User: The target is a bacterial DNA-binding transcriptional regulator of the YebC/PmpR family.

Target sequence: MGRAFEVRKVAMGKTAAAKSKVYAKFGREIYVAAKAGVPDPDMNAALKRVIEKAKREQVTADVISRAIEKAKGGSDDSYATARYEGFGPGTSQLVVECLTDNVNRTIAEVRTCFNKTGGKLGSVLHMFEQKAVFTFTGLTEDEVAWLPLAKSALTDEKEKEQFERLINMLEELDDVQKVYHNIELE

Starting minibinder, 92 residues: GEEQIEELARRVMEEMDEELREILRRLLESQSEEDRRLFFRLALTADEEEIYAILYEILKHAPNFESEEELEEVVREFFEVFREVVEEVRSQ

Here is the predicted structure of the unmutated complex.
């Protein structure tokens, strides 16, 4: 079950607004990696990995170079990783990974997403397993993902609608990097 | 309101032993007044499961925990105090 790896580009067919969000999120991730070490991918393996991931997701060279230059330019933005967990509509369970410069704001925003869609923050991580996800190259770990131990399906149309609303609201937040969940999509 | 937020902050400080109080004091000192108010507002409006999750995430980002086990122990101690005090403040 957890041995199946699916390599899929998520940027296909997205609107200009959705592309802008993807660019902004990779820009932050690249900035953080560049700031944590030498801002040169030839001398900073973490930065190189994030840039390669960004390129696979069709992030432009301009976005990448601007993030690196911001890190070089002495910006003092300080981001930390944060992981939030919660119960969504029906049987849904979600893990939300963030890069944030204000934990209190991010918690409040994520909580609002859950609360407006009938859910709440709560511990669900024990229902997931952390797995390495490798790219086509297989040479380096591309990312670590949270995969559900058991998938569930939503049968109620209102719950499906609220679940999709929850995902959309979370992905709209600047601080949210990835959303994992247990729901079988179609 | 603001009165309940201030009452929550005061009562939590009173209920904690000195070790827990010092941890909370250091956490709050690193935050703006607005962020401190937001923290207590979140706690005041959350149910029990949400209170635990909020405390875990905020305390995880505080310095000085050497292991996940140490963090979880402190979170549980914070949770027990917050749970009781929030209930009392809400019932006023």
């Amino acid at each position: 079950m957890g041995r199946a790896f699916e390599v899929r580009k998520v940027a296909m067919g997205k609107t200009a607004a959705a592309k802008s969000k993807v660019y902004a999120k990779f820009g932050r991730e690249i900035y953080v990696a560049a700031k944590a070490g030498v801002p040169d991918p030839d001398m900073n393996a973490a930065l190189k990995r994030v840039i390669e991931k960004a390129k696979r997701e069709q992030v432009t060279a301009d976005v990448i170079s601007r993030a690196i230059e911001k890190a070089k330019g002495g910006s003092d933005d300080s981001y930390a990783t944060a992981r939030y967990e919660g119960f969504g509509p029906g049987t849904s369970q979600l893990v939300v990974e963030c890069l944030t410069d204000n934990v209190n704001r991010t918690i409040a925003e994520v909580r609002t997403c859950f609360n407006k869609t009938g859910g709440k923050l709560g511990s669900v991580l024990h229902m997931f397993e952390q797995k390495a996800v490798f790219t086509f190259t297989g040479l380096t770990e591309d990312e670590v993902a949270w995969l559900p131990l058991a998938k569930s399906a939503l049968t109620d149309e209102k719950e499906k609608e609220q679940f999709e609303r929850l995902i959309n609201m979370l992905e709209e937040l600047d601080d949210v990097q990835k959303v994992y969940h247990n729901i079988e999509l179609e | 309101g603001e009165e309940q937020i201030e009452e929550l902050a005061r009562r939590v400080m009173e209920e904690m032993d000195e070790e827990l109080r010092e941890i909370l004091r250091r956490l709050l000192e690193s935050q703006s007044e607005e962020d401190r108010r937001l923290f207590f507002r979140l706690a005041l409006t959350a149910d029990e499961e949400e209170i635990y999750a909020i405390l875990y995430e905020i305390l995880k980002h505080a310095p000085n925990f050497e292991s996940e086990e140490e963090l979880e122990e402190v979170v549980r101690e914070f949770f027990e105090v917050f749970r009781e005090v929030v209930e009392e403040v809400r019932s006023q």

Where is the site?

Reply: It spans a target helix bearing V103, N104, I107, A108, R111 and N115, strand residues around Y84, and loop residues N102 and K120 to S123. The binder faces it mainly with helices 3 and 4. All structures and binding outcomes here are computed, not measured.

User: Binder E50 pairs with target R111, hydrogen-bonds to N115 and lies against K120 and L121. Does E50L bind more or less avidly?

Reply: Far less avidly, by prediction, with no reliable binding pose. Leucine supplies neither the charge nor the hydrogen bond, which this basic patch probably needs. The starting design remains the template, the best so far.

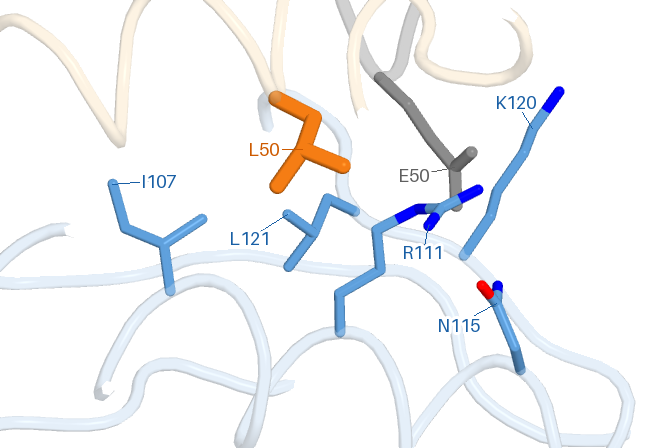
E50L overlaid on the template's pose near target R111, N115 and K120, with the old side chain gray, the new orange and target residues blue. The close-ups each come from a single predicted structure, whose polar contacts are dashed; the description keeps to bonds found in a majority of the models.

User: Would R41E, E66P and V86A disrupt binding? None of these binder residues keeps a steady target contact.

Reply: Yes, severely: no convincing complex is predicted. Contacts don't explain it, though the mutations might disturb the binder's fold.

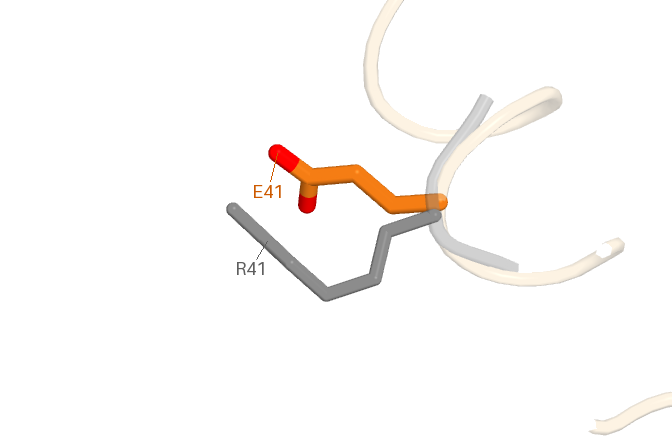
R41E, with no target residue near enough to draw.

User: Binder L42 rests on target I107 and A108. Is L42M a gain, a loss or neutral?

Reply: A predicted gain, and this candidate becomes the template. Methionine keeps both contacts, and binder D35 now packs against target N104. The flexible, unbranched side chain may let helix 3 settle better.

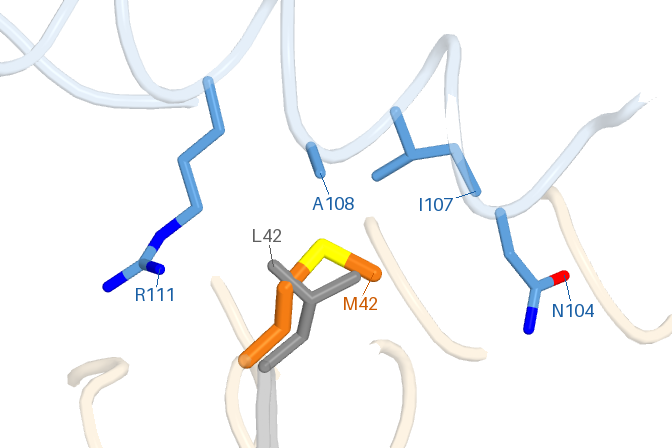
L42M beside target I107 and A108.

User: Binder T45 hydrogen-bonds to target R111, E57 lies on Y84 and I107, and H61 on A82 and V103. How does binding shift with T45D, E57D and H61L?

Reply: Sharply downward in the prediction, leaving no dependable pose. Aspartate may be too short at 57 or upset the bonding at 45, but the three effects can't be separated.

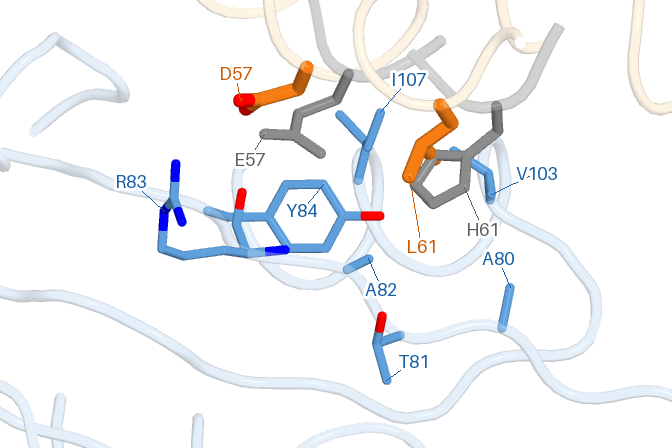
E57D and H61L near target A82, Y84, V103 and I107.

User: Binder L38 covers target N104 and A108. Is L38A a tighter or weaker binder than the template?

Reply: Much weaker, as modelled. Alanine makes no steady contact, and binder D35 loses its packing and backbone hydrogen bond with target N104. Binder M42 gains contact with target R111, and binder I54 with target I107, without making up the loss. Leucine's bulk probably seats this end of the helix.

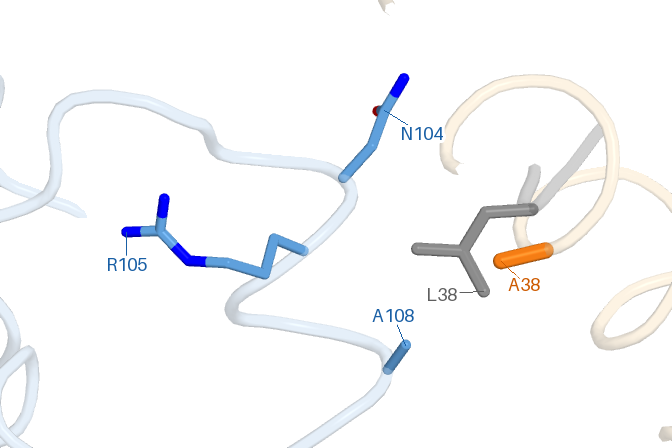
L38A opposite target N104 and A108.

User: Binder D47 pairs with target K120, E50 pairs with R111, and A53 grazes L121 and G122. Would D47N, E50D and A53I impair binding?

Reply: Yes, heavily, and no trustworthy pose is predicted. Removing one charge and pulling another back could weaken both salt bridges, though no mutation is isolated.

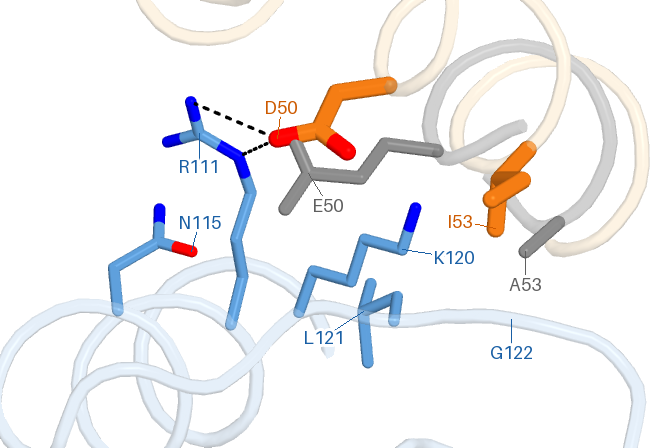
E50D and A53I near target R111, K120, L121 and G122.

User: Label L38T, D47E and I54E together as gain, loss or neutral. Binder L38 sits on target N104 and A108, D47 pairs with K120, and I54 brushes I107, R111 and L121.

Reply: A large predicted loss, without a credible complex. Threonine may be too small at 38, like alanine, and a charge at 54 may sit badly beside nonpolar side chains.

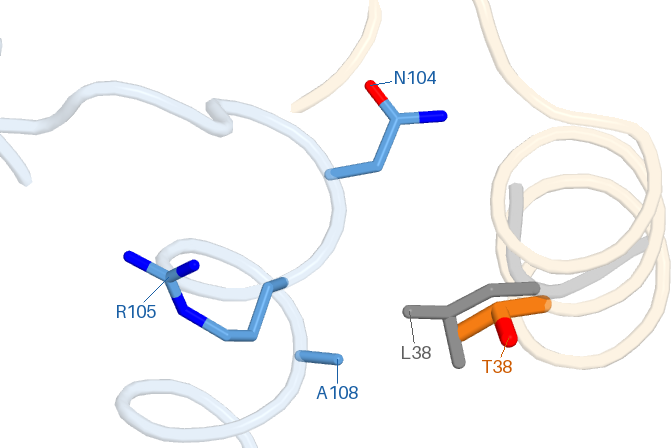
L38T overlaid on the template's pose near target N104 and A108.

User: Binder Q31 hydrogen-bonds to target N104, D35 to N102 and N104, and I54 lightly touches I107, R111 and L121. Which way do Q31R, D35E and I54V move binding?

Reply: Far downward, with no well-defined pose predicted. Longer side chains at 31 and 35 may overshoot the asparagines, although valine could also contribute.

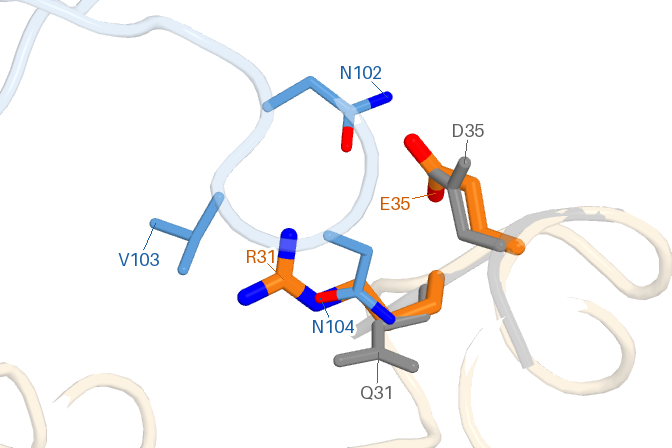
D35E and Q31R overlaid on the template's pose near target N102 and N104.

User: Binder F39 just reaches target N104, A53 skims L121 and G122, and I54 skims I107, R111 and L121. Do F39Y, A53L and I54H bind more or less avidly?

Reply: Far less avidly, the prediction suggests, and the placement is uncertain. Such light contacts explain little, but crowding or altered packing within the binder is possible.

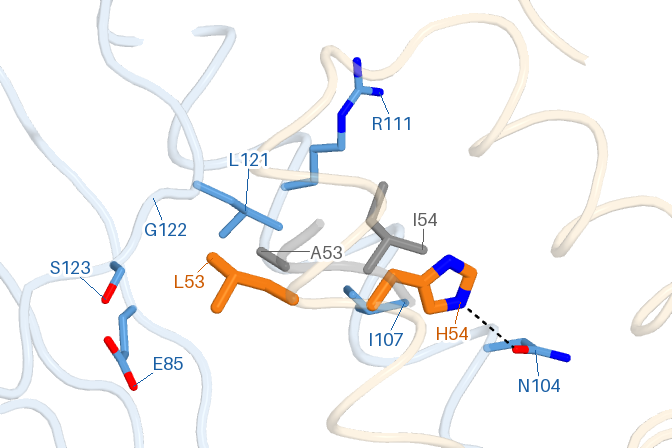
A53L and I54H near target I107, R111, L121 and G122.

User: Binder L38 lies on target N104 and A108, A46 grazes R111, and I58 rests on I107. Would L38H, A46D and I58L disrupt binding?

Reply: Yes, predicted binding falls steeply and no firm pose emerges. Histidine may fit poorly where leucine covers target A108, but the other mutations could share the blame.

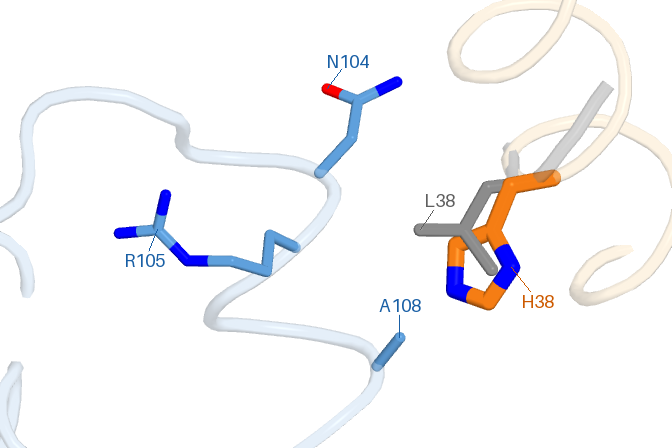
L38H overlaid on the template's pose near target N104 and A108.

User: Binder E49 forms a salt bridge with target K120 and lies against G122. Is E49L a gain, a loss or neutral?

Reply: A large predicted loss, with no reliable pose. The charge probably matters even with binder D47 available to pair with the same lysine.

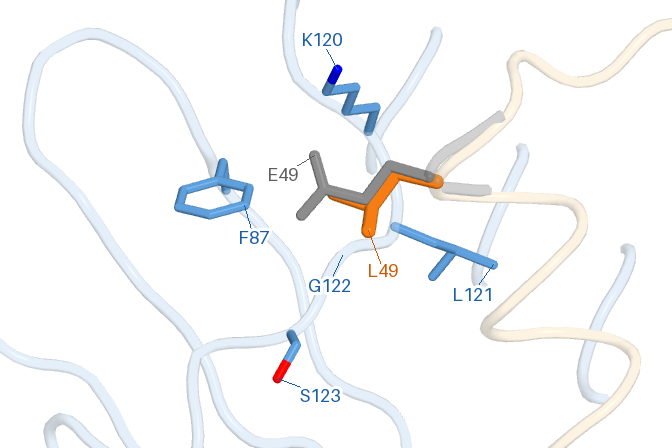
E49L overlaid on the template's pose near target K120 and G122.

User: Binder E57 lies on target Y84 and I107, K60 grazes T81 to R83, and the binder's own R83 has no steady contact. How does binding shift with E57Y, K60R and R83K?

Reply: Strongly upward in the prediction, making this the template. Binder Y57 keeps both contacts and hydrogen-bonds to the backbone of target E85, while binder E50 gains a bond to the backbone of target L121. Binder R60 approaches the like charge of target R83. Tyrosine plausibly suits this partly nonpolar surface, but its share of the gain isn't isolated.

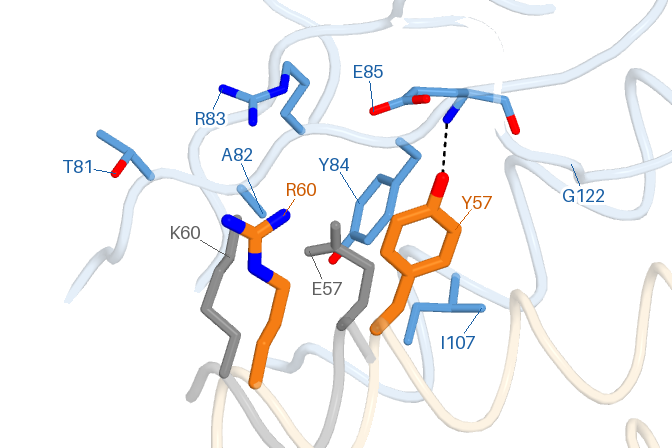
E57Y and K60R near target R83, Y84, E85 and I107.

User: Binder E50 engages target R111, N115, K120 and L121, Y57 meets Y84, E85 and I107, and I58 touches I107. Do E50T, Y57W and I58Q tighten or weaken binding?

Reply: They are predicted to weaken it greatly, leaving no convincing complex. Losing E50 might suffice, judging by E50L, though glutamine also puts a polar group against target I107.

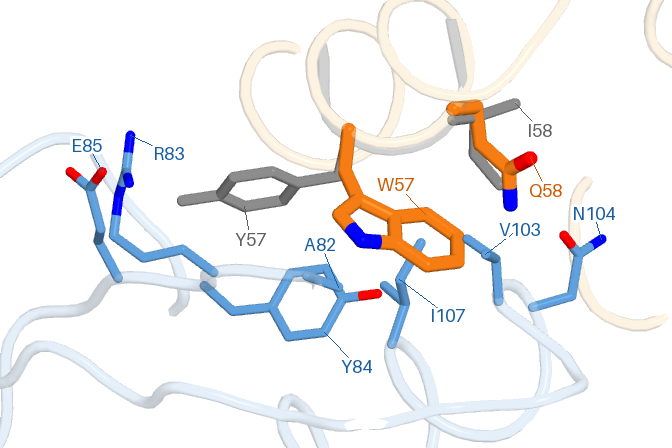
Y57W and I58Q overlaid on the template's pose near target Y84, E85 and I107.

User: Would L20T, S30K and P63F disrupt binding? None of these binder positions has a steady target contact.

Reply: No, they enhance predicted binding and are carried forward. The new residues also stay clear of the target. Binder E49 gains packing on target G122, and binder H61 loses it on target A82, which doesn't clearly explain the improvement.

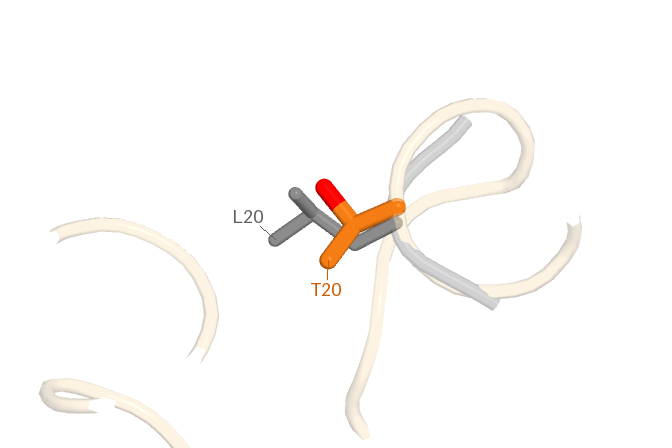
L20T, with no target residue within drawing range.

User: Binder D35 bonds to target N102 and N104, I54 brushes I107, R111 and L121, and Y57 meets Y84, E85 and I107. How would you label D35M, I54F and Y57M?

Reply: A large predicted loss, lacking a dependable pose. Methionine cannot replace the side-chain hydrogen bonding at 35, and phenylalanine may crowd the interface, but the cause is unresolved.

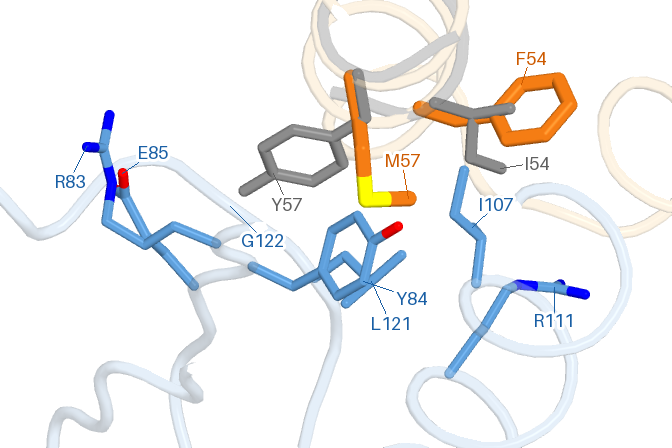
Y57M and I54F overlaid on the template's pose near target Y84, I107 and R111.

User: Binder A53 rests on target L121, Y57 contacts Y84, E85 and I107, and R60 bonds to the backbone of R83, near its positive charge. Does binding shift with A53I, Y57Q and R60Q?

Reply: Not appreciably, by prediction, so the template stays. Binder I53 covers target L121 and G122, Q57 keeps the packing and bonds to the backbone of target R83, and Q60 loses contact. Binder E49 and H61 gain bonds to the target backbone, while E49 loses packing on target K120 and E50 its bond to target N115. These changes may offset each other, and a ring at 57 seems dispensable in this combination.

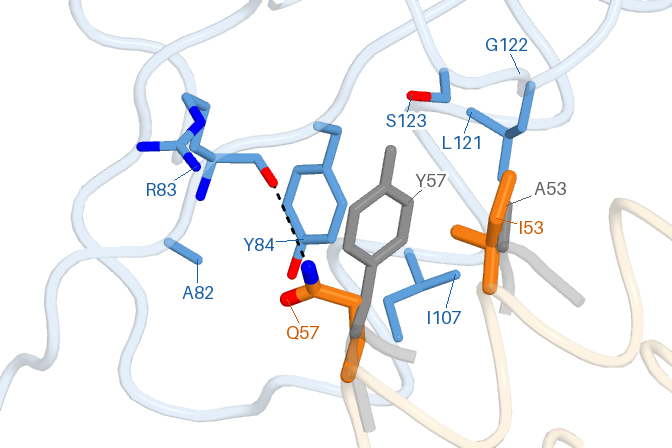
Y57Q and A53I near target R83, Y84, I107 and L121.

User: Binder M42 lies on target I107 and A108. Does M42L bind more or less avidly?

Reply: Less avidly, as modelled. Leucine touches the same residues, but binder D35 loses its packing on target N104. This mirrors L42M and supports the idea that methionine seats the helix better.

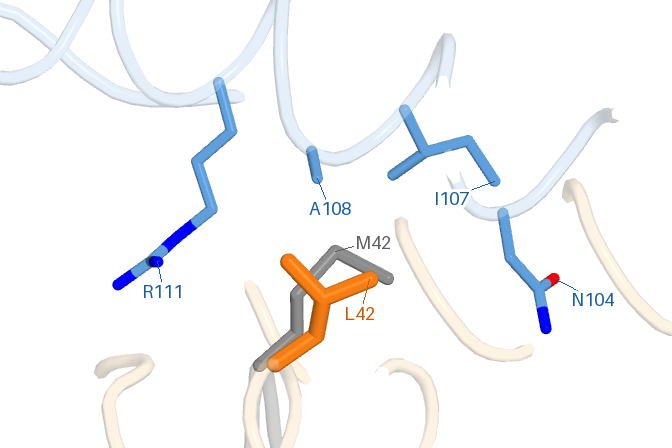
M42L beside target I107 and A108.

User: Binder D47 pairs with target K120. Would D47E disrupt binding?

Reply: No, predicted binding looks about the same, and the template is kept. Glutamate preserves the salt bridge, though binder E49 loses packing on target K120. This loop position apparently accepts either acid, which points toward L38T or I54E in the earlier combination.

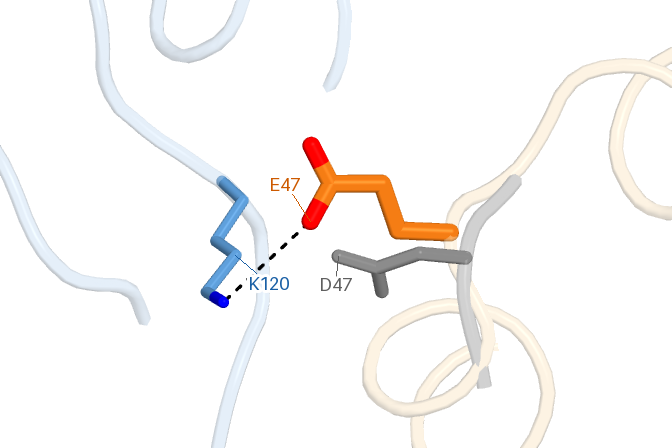
D47E beside target K120.

User: Which design is best overall, and what does this target want?

Reply: The best carries L20T, S30K, L42M, E57Y, K60R, P63F and R83K. It is predicted to bind far better than the start, with a confidently modelled interface.

Its sequence: GEEQIEELARRVMEEMDEETREILRRLLEKQSEEDRRLFFRMALTADEEEIYAILYYILRHAFNFESEEELEEVVREFFEVFKEVVEEVRSQ

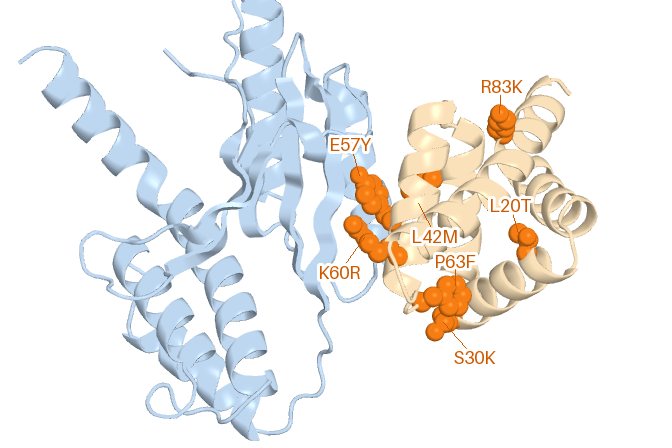
The final complex, with the target pale blue, the binder pale orange and mutated side chains as orange spheres.

The predictions favor nonpolar cover for the target helix around I107 and A108, with leucine at binder position 38 and methionine at 42. They also favor acids facing target R111 and K120: glutamate at binder 49 and 50, and either acid at 47. Binder Y57 suits target Y84 and I107, although glutamine serves alongside I53 and Q60.

Binder Q31 and D35 bond to the target's asparagines, T45 bonds to target R111, and I58 and H61 pack on target I107 and V103. These and binder I54 seem worth keeping, though they change only in combinations. The clearest things to avoid, by prediction, are shrinking binder L38 and replacing E49 or E50 with a nonpolar residue. Positions away from the interface also need care, since mutations there move predicted binding in both directions.